# Nanobody design against 6-carboxy-5,6,7,8-tetrahydropterin synthase

Target sequence: MYEVRVEADFVAAHFLTDYHGKCERLHGHNYRVLAHAQGTELDEGGMLFDFGILKKALREVCAQLDHRNLNDFSFFNGNPSAERIAEFIFTEIKKLSPDCPLVAVDVYETPTSRARFYQENRLVLKS

Starting nanobody, numbered sequentially along the chain: QVQLQESGGGLVQAGGSLRLSCAASGNVEFIYRLGWYRQAPGKEREFVAAITSRGSTKYADSVKGRFTISRDNAKNTVYLQMNSLKPEDTAVYYCASSSLDYWGQGTQVTVSS

This is the structural model for those sequences.
Amino acid sequence: MYEVRVEADFVAAHFLTDYHGKCERLHGHNYRVLAHAQGTELDEGGMLFDFGILKKALREVCAQLDHRNLNDFSFFNGNPSAERIAEFIFTEIKKLSPDCPLVAVDVYETPTSRARFYQENRLVLKS
Amino acid sequence: QVQLQESGGGLVQAGGSLRLSCAASGNVEFIYRLGWYRQAPGKEREFVAAITSRGSTKYADSVKGRFTISRDNAKNTVYLQMNSLKPEDTAVYYCASSSLDYWGQGTQVTVSS
Repeated sequence: MYEVRVEADFVAAHFLTDYHGKCERLHGHNYRVLAHAQGTELDEGGMLFDFGILKKALREVCAQLDHRNLNDFSFFNGNPSAERIAEFIFTEIKKLSPDCPLVAVDVYETPTSRARFYQENRLVLKS
Repeated sequence: QVQLQESGGGLVQAGGSLRLSCAASGNVEFIYRLGWYRQAPGKEREFVAAITSRGSTKYADSVKGRFTISRDNAKNTVYLQMNSLKPEDTAVYYCASSSLDYWGQGTQVTVSS
């Protein structure tokens, strides 16, 4: 099993609703994003997938979110949590690059807080 | 989205040659692998050849040494040069991405004896 990983970042604002006790105020984060592709076969040049293509796709999706209020995006249904952001980025990369063997997207809301979206059947560690 | 359009099919005698073209448009910069698949009447689609944006190639055993895949990145076009054609090469040839989510309309290749 081979894996390639690329990363990008973006800055955006959001607030969460349905929070216990008080309505959250609008605030911003520097999001760090990792995209993971996996597979068992390499091409003739020894590559699973082109880093440049995956990195460009990730950067283009992050650019859609960058310097925005994420509550304005209908995909998040009023709650742009790191989990939902990871799902959005995964979905948009697959639309741009459907032949990419993408398995997971990580979104760091802070340096120590990460959410991951992945498809369970794609993170197979055995042959 | 990527749109794929095949051309270059036709009728040819056994031992002859044809060159197929696949023109890609849309978000082509995000597609790493393009290839050719074929389907004969009553049979499943089978892999023929593929090429990556970096020029790495793969061929089915049945066509190796007779077919050559190439790619012109400036024109976003993939070519299949088919030499020493046999009647068993008769099929509809499809250009597709490796994900099999994007297919062209197909082009008919008929090889007569």

All structures and binding changes here are computational predictions, not experimental observations.

## Variant 1

What does F30->Y + S56->G + S98->A do to the starting nanobody?

Prediction: It ranks lower, with no reliable pose. In the starting design, F30 in CDR1 rests against target K56, A57, E60, L96 and S97, while S56 in CDR2 touches target D43 and hydrogen-bonds to the G45 backbone. S98 in CDR3 only grazes target D99. The loss cannot be assigned to any single change.

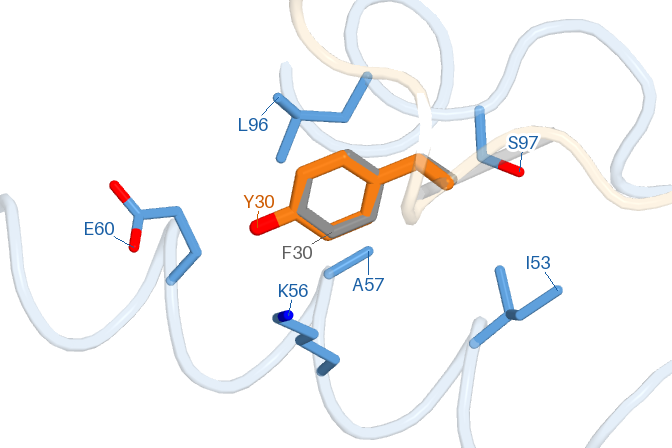
F30->Y near target K56, A57, E60 and L96, with the old side chain gray, the new one orange and target residues blue. Throughout, dashed lines are the polar contacts of just the one model drawn; some don't hold up in repeat predictions, and the text doesn't count them.

## Variant 2

How does F30->L + R54->E + T57->W fare?

Prediction: Binding is expected to be far worse, and no dependable pose emerges. R54 in CDR2 normally lies against target M47 and forms a salt bridge with D50, which glutamate would plausibly repel. Position 30 also loses its aromatic ring, and position 57 becomes bulky near target E44.

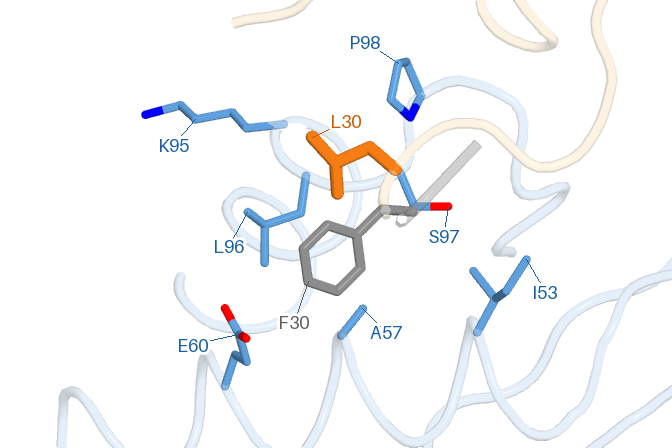
F30->L laid onto the parent's pose, near target I53, A57 and L96.

## Variant 3

What follows from R33->K + A50->P + D101->A?

Prediction: The modelled interface improves, and this becomes the parent sequence. A101 in CDR3 settles against target P98, which aspartate only brushed; removing a negative charge near target D99 may also help. K33 gives up arginine's hydrogen bonds to target L48 and D99, and P50 makes no lasting contact.

Elsewhere, F30 reaches target I53 and binder S97 bonds to D99, while I31 leaves P98. The gain belongs to the changes as a group.

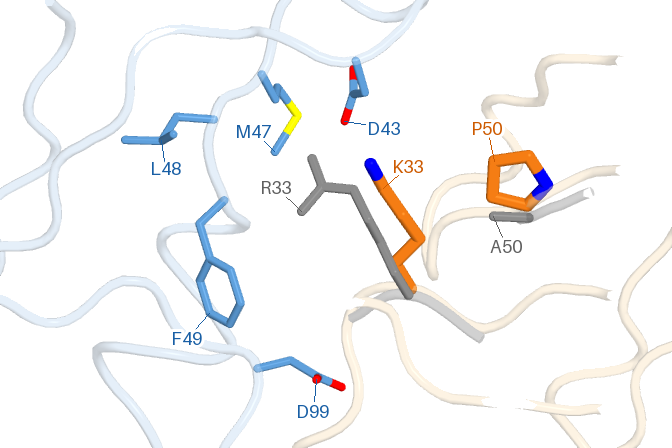
R33->K + A50->P with target D43, L48 and D99.

## Variant 4

Where does R54->Y + S56->R + Y102->F rank?

Prediction: It falls far below the parent sequence and lacks a credible pose. Tyrosine cannot keep R54's salt bridge to target D50, and arginine may crowd the spot where S56 bonds to the G45 backbone. Position 102, on target P98, loses only a hydroxyl.

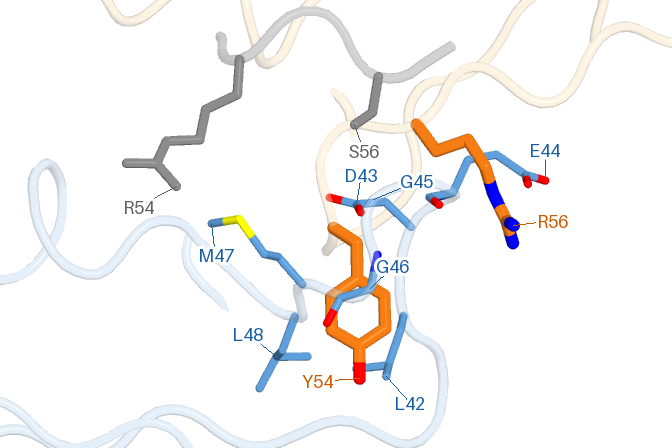
R54->Y + S56->R laid onto the parent's pose, near target D43, G45 and M47.

## Variant 5

What does F30->Y do alone?

Prediction: The ranking is essentially unchanged, and the parent sequence stays. Tyrosine keeps the packing on target K56, A57 and L96 and the backbone hydrogen bond to target S97, but loses I53 and E60. Either ring seems acceptable, suggesting that this change alone does not explain variant 1.

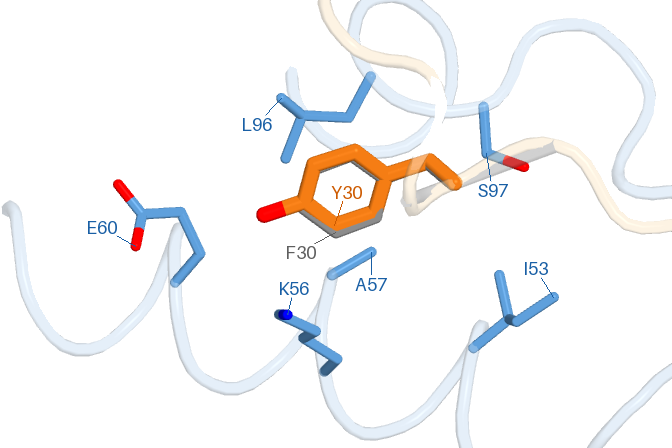
F30->Y with target I53, K56, A57 and L96.

## Variant 6

How does the interface respond to Y32->H + S98->Q + S99->T?

Prediction: This variant is predicted to bind better and becomes the parent sequence. H32 in CDR1 keeps tyrosine's hydrogen bond to target D43 and its packing on F49 and D50. It trades contact with M47 and I53 for a hydrogen bond to the D50 backbone.

Q98 now leans on target D99, and T99 preserves serine's bonds there. Target E44 gains a salt bridge from K33 and packing from P50 and S56. The smaller ring may let the nanobody sit more snugly against this acidic loop, though its share is not isolated.

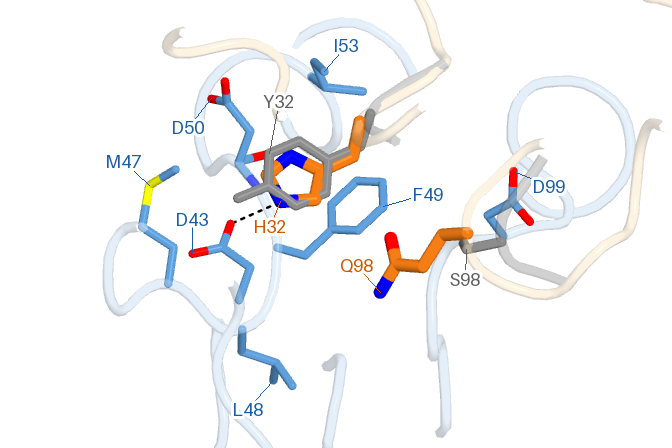
Y32->H + S98->Q with target D43, F49, D50 and D99.

## Variant 7

What is the effect of T99->G + L100->N + Y102->H in CDR3?

Prediction: The modelled interface deteriorates. G99 loses threonine's hydrogen bonds and packing with target D99, and binder S97 lets go of it too. N100 has no stable contact, and H102 only skims target P98, where tyrosine packed. Glycine's flexibility may loosen the whole loop.

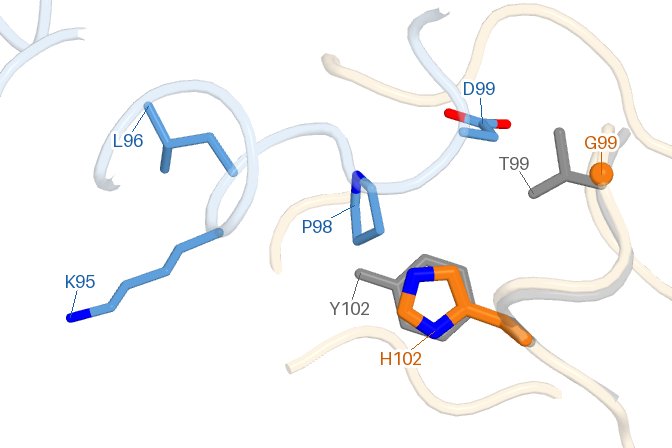
Y102->H + T99->G with target P98 and D99.

## Variant 8

What happens with N27->D alone?

Prediction: It ranks far lower, with no trustworthy pose. N27 in CDR1 hardly reaches target L96, so lost contacts do not explain this. Added negative charge may be unwelcome on an acidic target, or the asparagine may help shape CDR1.

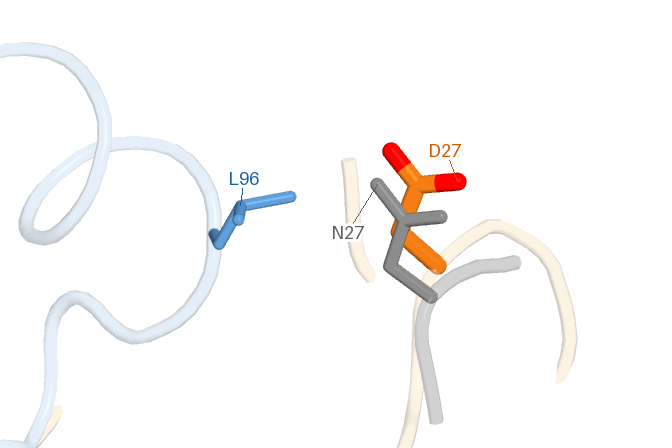
N27->D laid onto the parent's pose, near target L96.

## Variant 9

How does F30->L + T57->R + T99->Q compare with the parent sequence?

Prediction: Modelled binding is much worse. L30 still touches target I53, K56, A57 and L96, but no longer packs against E60 or S97. Q99 keeps the backbone hydrogen bond to target D99 and loses threonine's side-chain bond. R57, like the residue it replaces, only grazes target E44. Poorer fit at both 30 and 99 may add up.

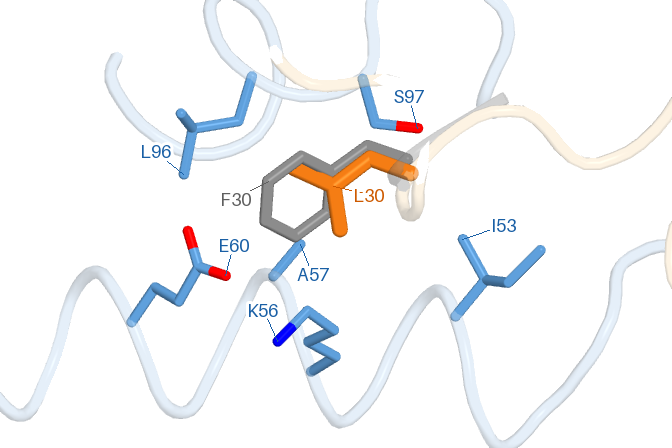
F30->L with target I53, K56, E60 and L96.

## Variant 10

What comes of T52->E + S56->G + L100->I?

Prediction: The variant ranks lower. T52 in CDR2 rests on target D43, so glutamate brings like charges together, despite adding a hydrogen bond to the E44 backbone. Target E44 loses its salt bridge with K33 and its packing with P50 and position 56. I100 stays peripheral. Repulsion is a plausible contributor.

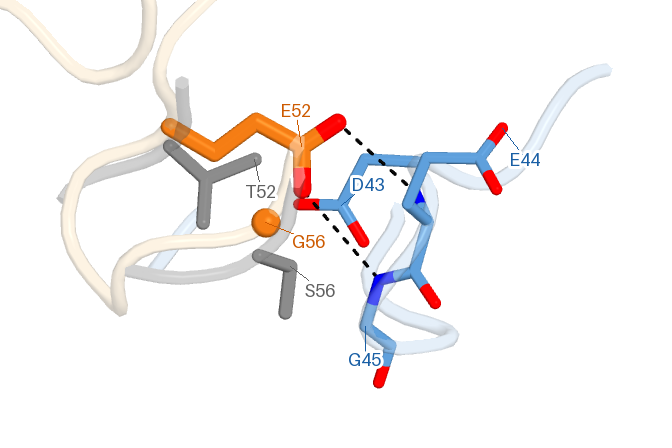
T52->E + S56->G with target D43, E44 and G45.

## Variant 11

What does L100->F do by itself?

Prediction: It ranks higher and is carried forward as the parent sequence. Both side chains only brush target D99, so the contacts offer no explanation. Phenylalanine might steady CDR3 by packing within the nanobody.

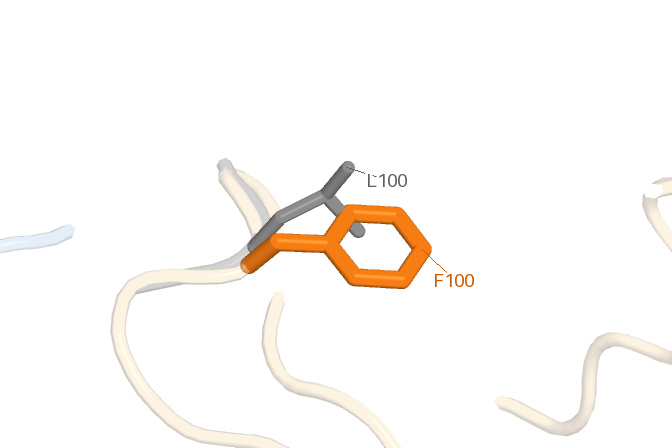
L100->F, with no target residue close enough to be drawn.

## Variant 12

How does S53->N + R54->I + S97->Q turn out?

Prediction: It is predicted to bind far worse, and its pose is uncertain. In the parent sequence, S53 hydrogen-bonds to target D50, R54 forms a salt bridge with it, and binder S97 bonds to target D99. Isoleucine has no charge to offer, and the longer amides may not fit where the serines do.

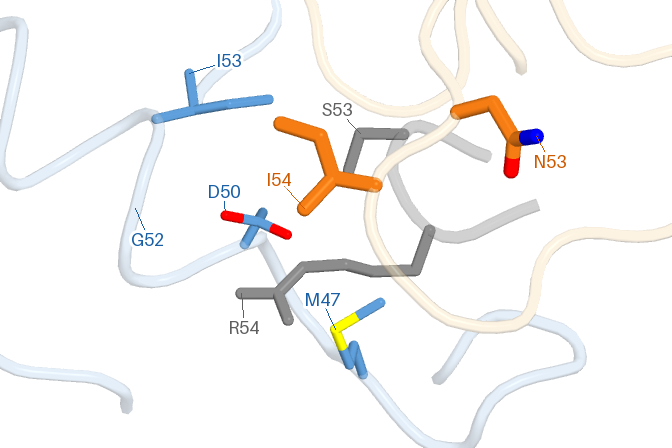
R54->I + S53->N laid onto the parent's pose, near target M47 and D50.

## Variant 13

What is the result of H32->L?

Prediction: The modelled interface deteriorates sharply. Leucine packs against target F49 and I53 but cannot make histidine's hydrogen bonds to D43 and the D50 backbone. S53 also loses its bond to target D50. This lone change suggests that the site needs polar bonding as well as packing.

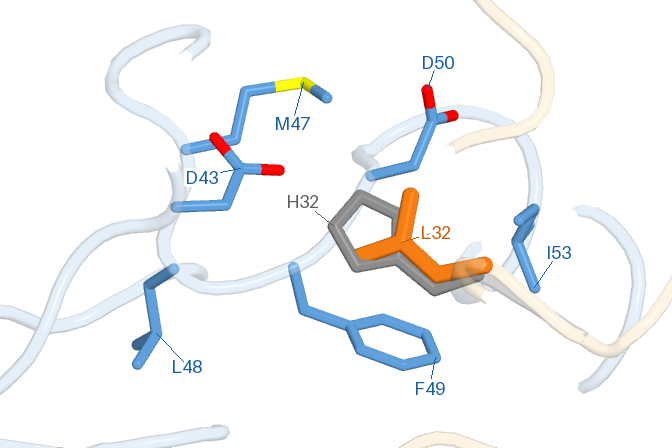
H32->L with target D43, F49, D50 and I53.

## Variant 14

What happens when H32->Y + P50->A + T99->S restores these starting residues?

Prediction: Expected binding is worse. Y32 bonds to target D43 and regains M47 and I53, but lacks the D50 backbone bond. Target E44 loses both the packing from position 50 and K33's salt bridge. S99 keeps threonine's contacts, so positions 32 and 50 are the likelier causes.

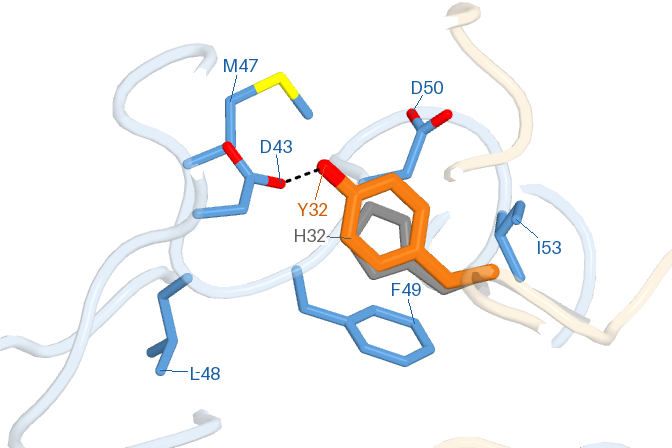
H32->Y with target D43, M47, D50 and I53.

## Variant 15

Where does H32->Y + S56->G + A101->Y land?

Prediction: It ranks below the parent sequence. Tyrosine at 32 again packs more broadly without bonding to the target D50 backbone, and S53 loses its bond to D50. G56 leaves target E44, while Y101 sits on P98 as alanine does. Broader packing apparently fails to offset these losses.

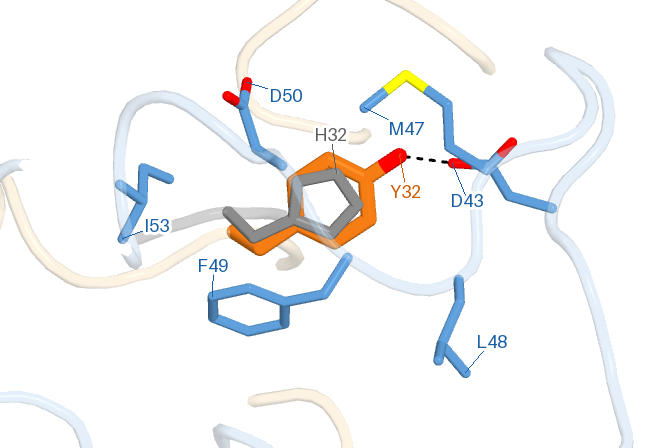
H32->Y with target D43, F49, D50 and I53.

## Variant 16

What does N27->Y + F30->R + A101->S do?

Prediction: It ranks much lower, with no convincing pose. Arginine puts a charge where F30 covers target I53, A57 and L96, near the positive K56. Y27 adds bulk at a sensitive position, and S101 brings a hydroxyl to the nonpolar contact with target P98. Any of these could contribute.

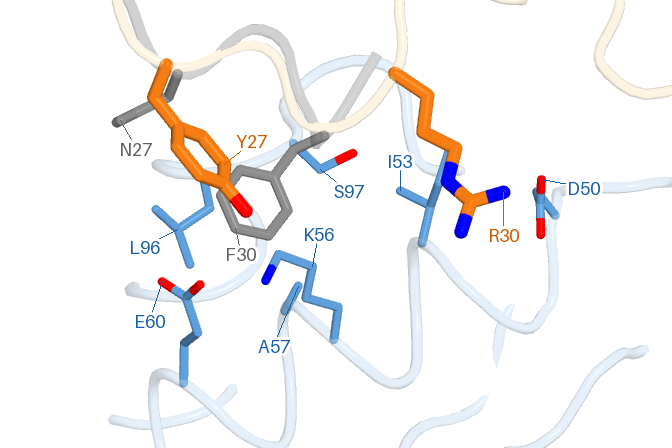
F30->R + N27->Y laid onto the parent's pose, near target I53, K56 and L96.

## What the predictions favor

Variant 11 is the best overall, carrying Y32->H + R33->K + A50->P + S98->Q + S99->T + L100->F + D101->A. It ranks far above the start, with moderate confidence in its modelled interface.

Final sequence: QVQLQESGGGLVQAGGSLRLSCAASGNVEFIHKLGWYRQAPGKEREFVAPITSRGSTKYADSVKGRFTISRDNAKNTVYLQMNSLKPEDTAVYYCASQTFAYWGQGTQVTVSS

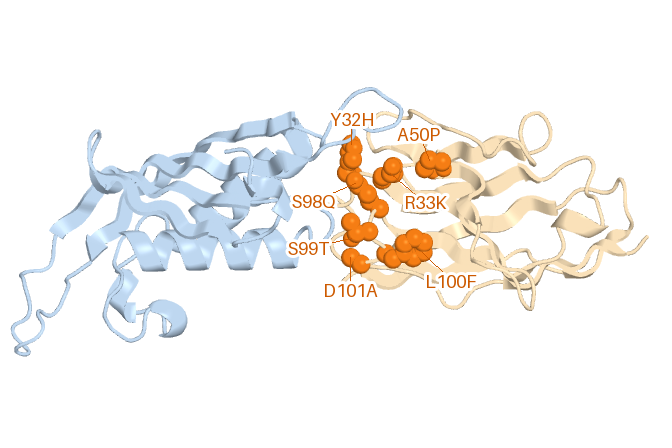
The final complex, with the target pale blue, the binder pale orange and changed side chains as orange spheres.

The predictions favor an aromatic ring at binder position 30, against the target's helical patch around I53, A57 and L96. At 32 they favor histidine, which bonds to both target D43 and the D50 backbone.

The target's acidic loops appear to want positive or small polar partners: K33 for E44, supported by P50 and S56; T52 for D43; S53 and R54 for D50; and S97 and T99 for D99. Binder A101 and Y102 cover target P98, and F100 helps despite minimal contact.

The clearest changes to avoid are leucine at 32 and aspartate at 27. Evidence from combined changes also argues against nonaromatic residues at 30, acid at 52, replacing R54, and glycine at 56 or 99.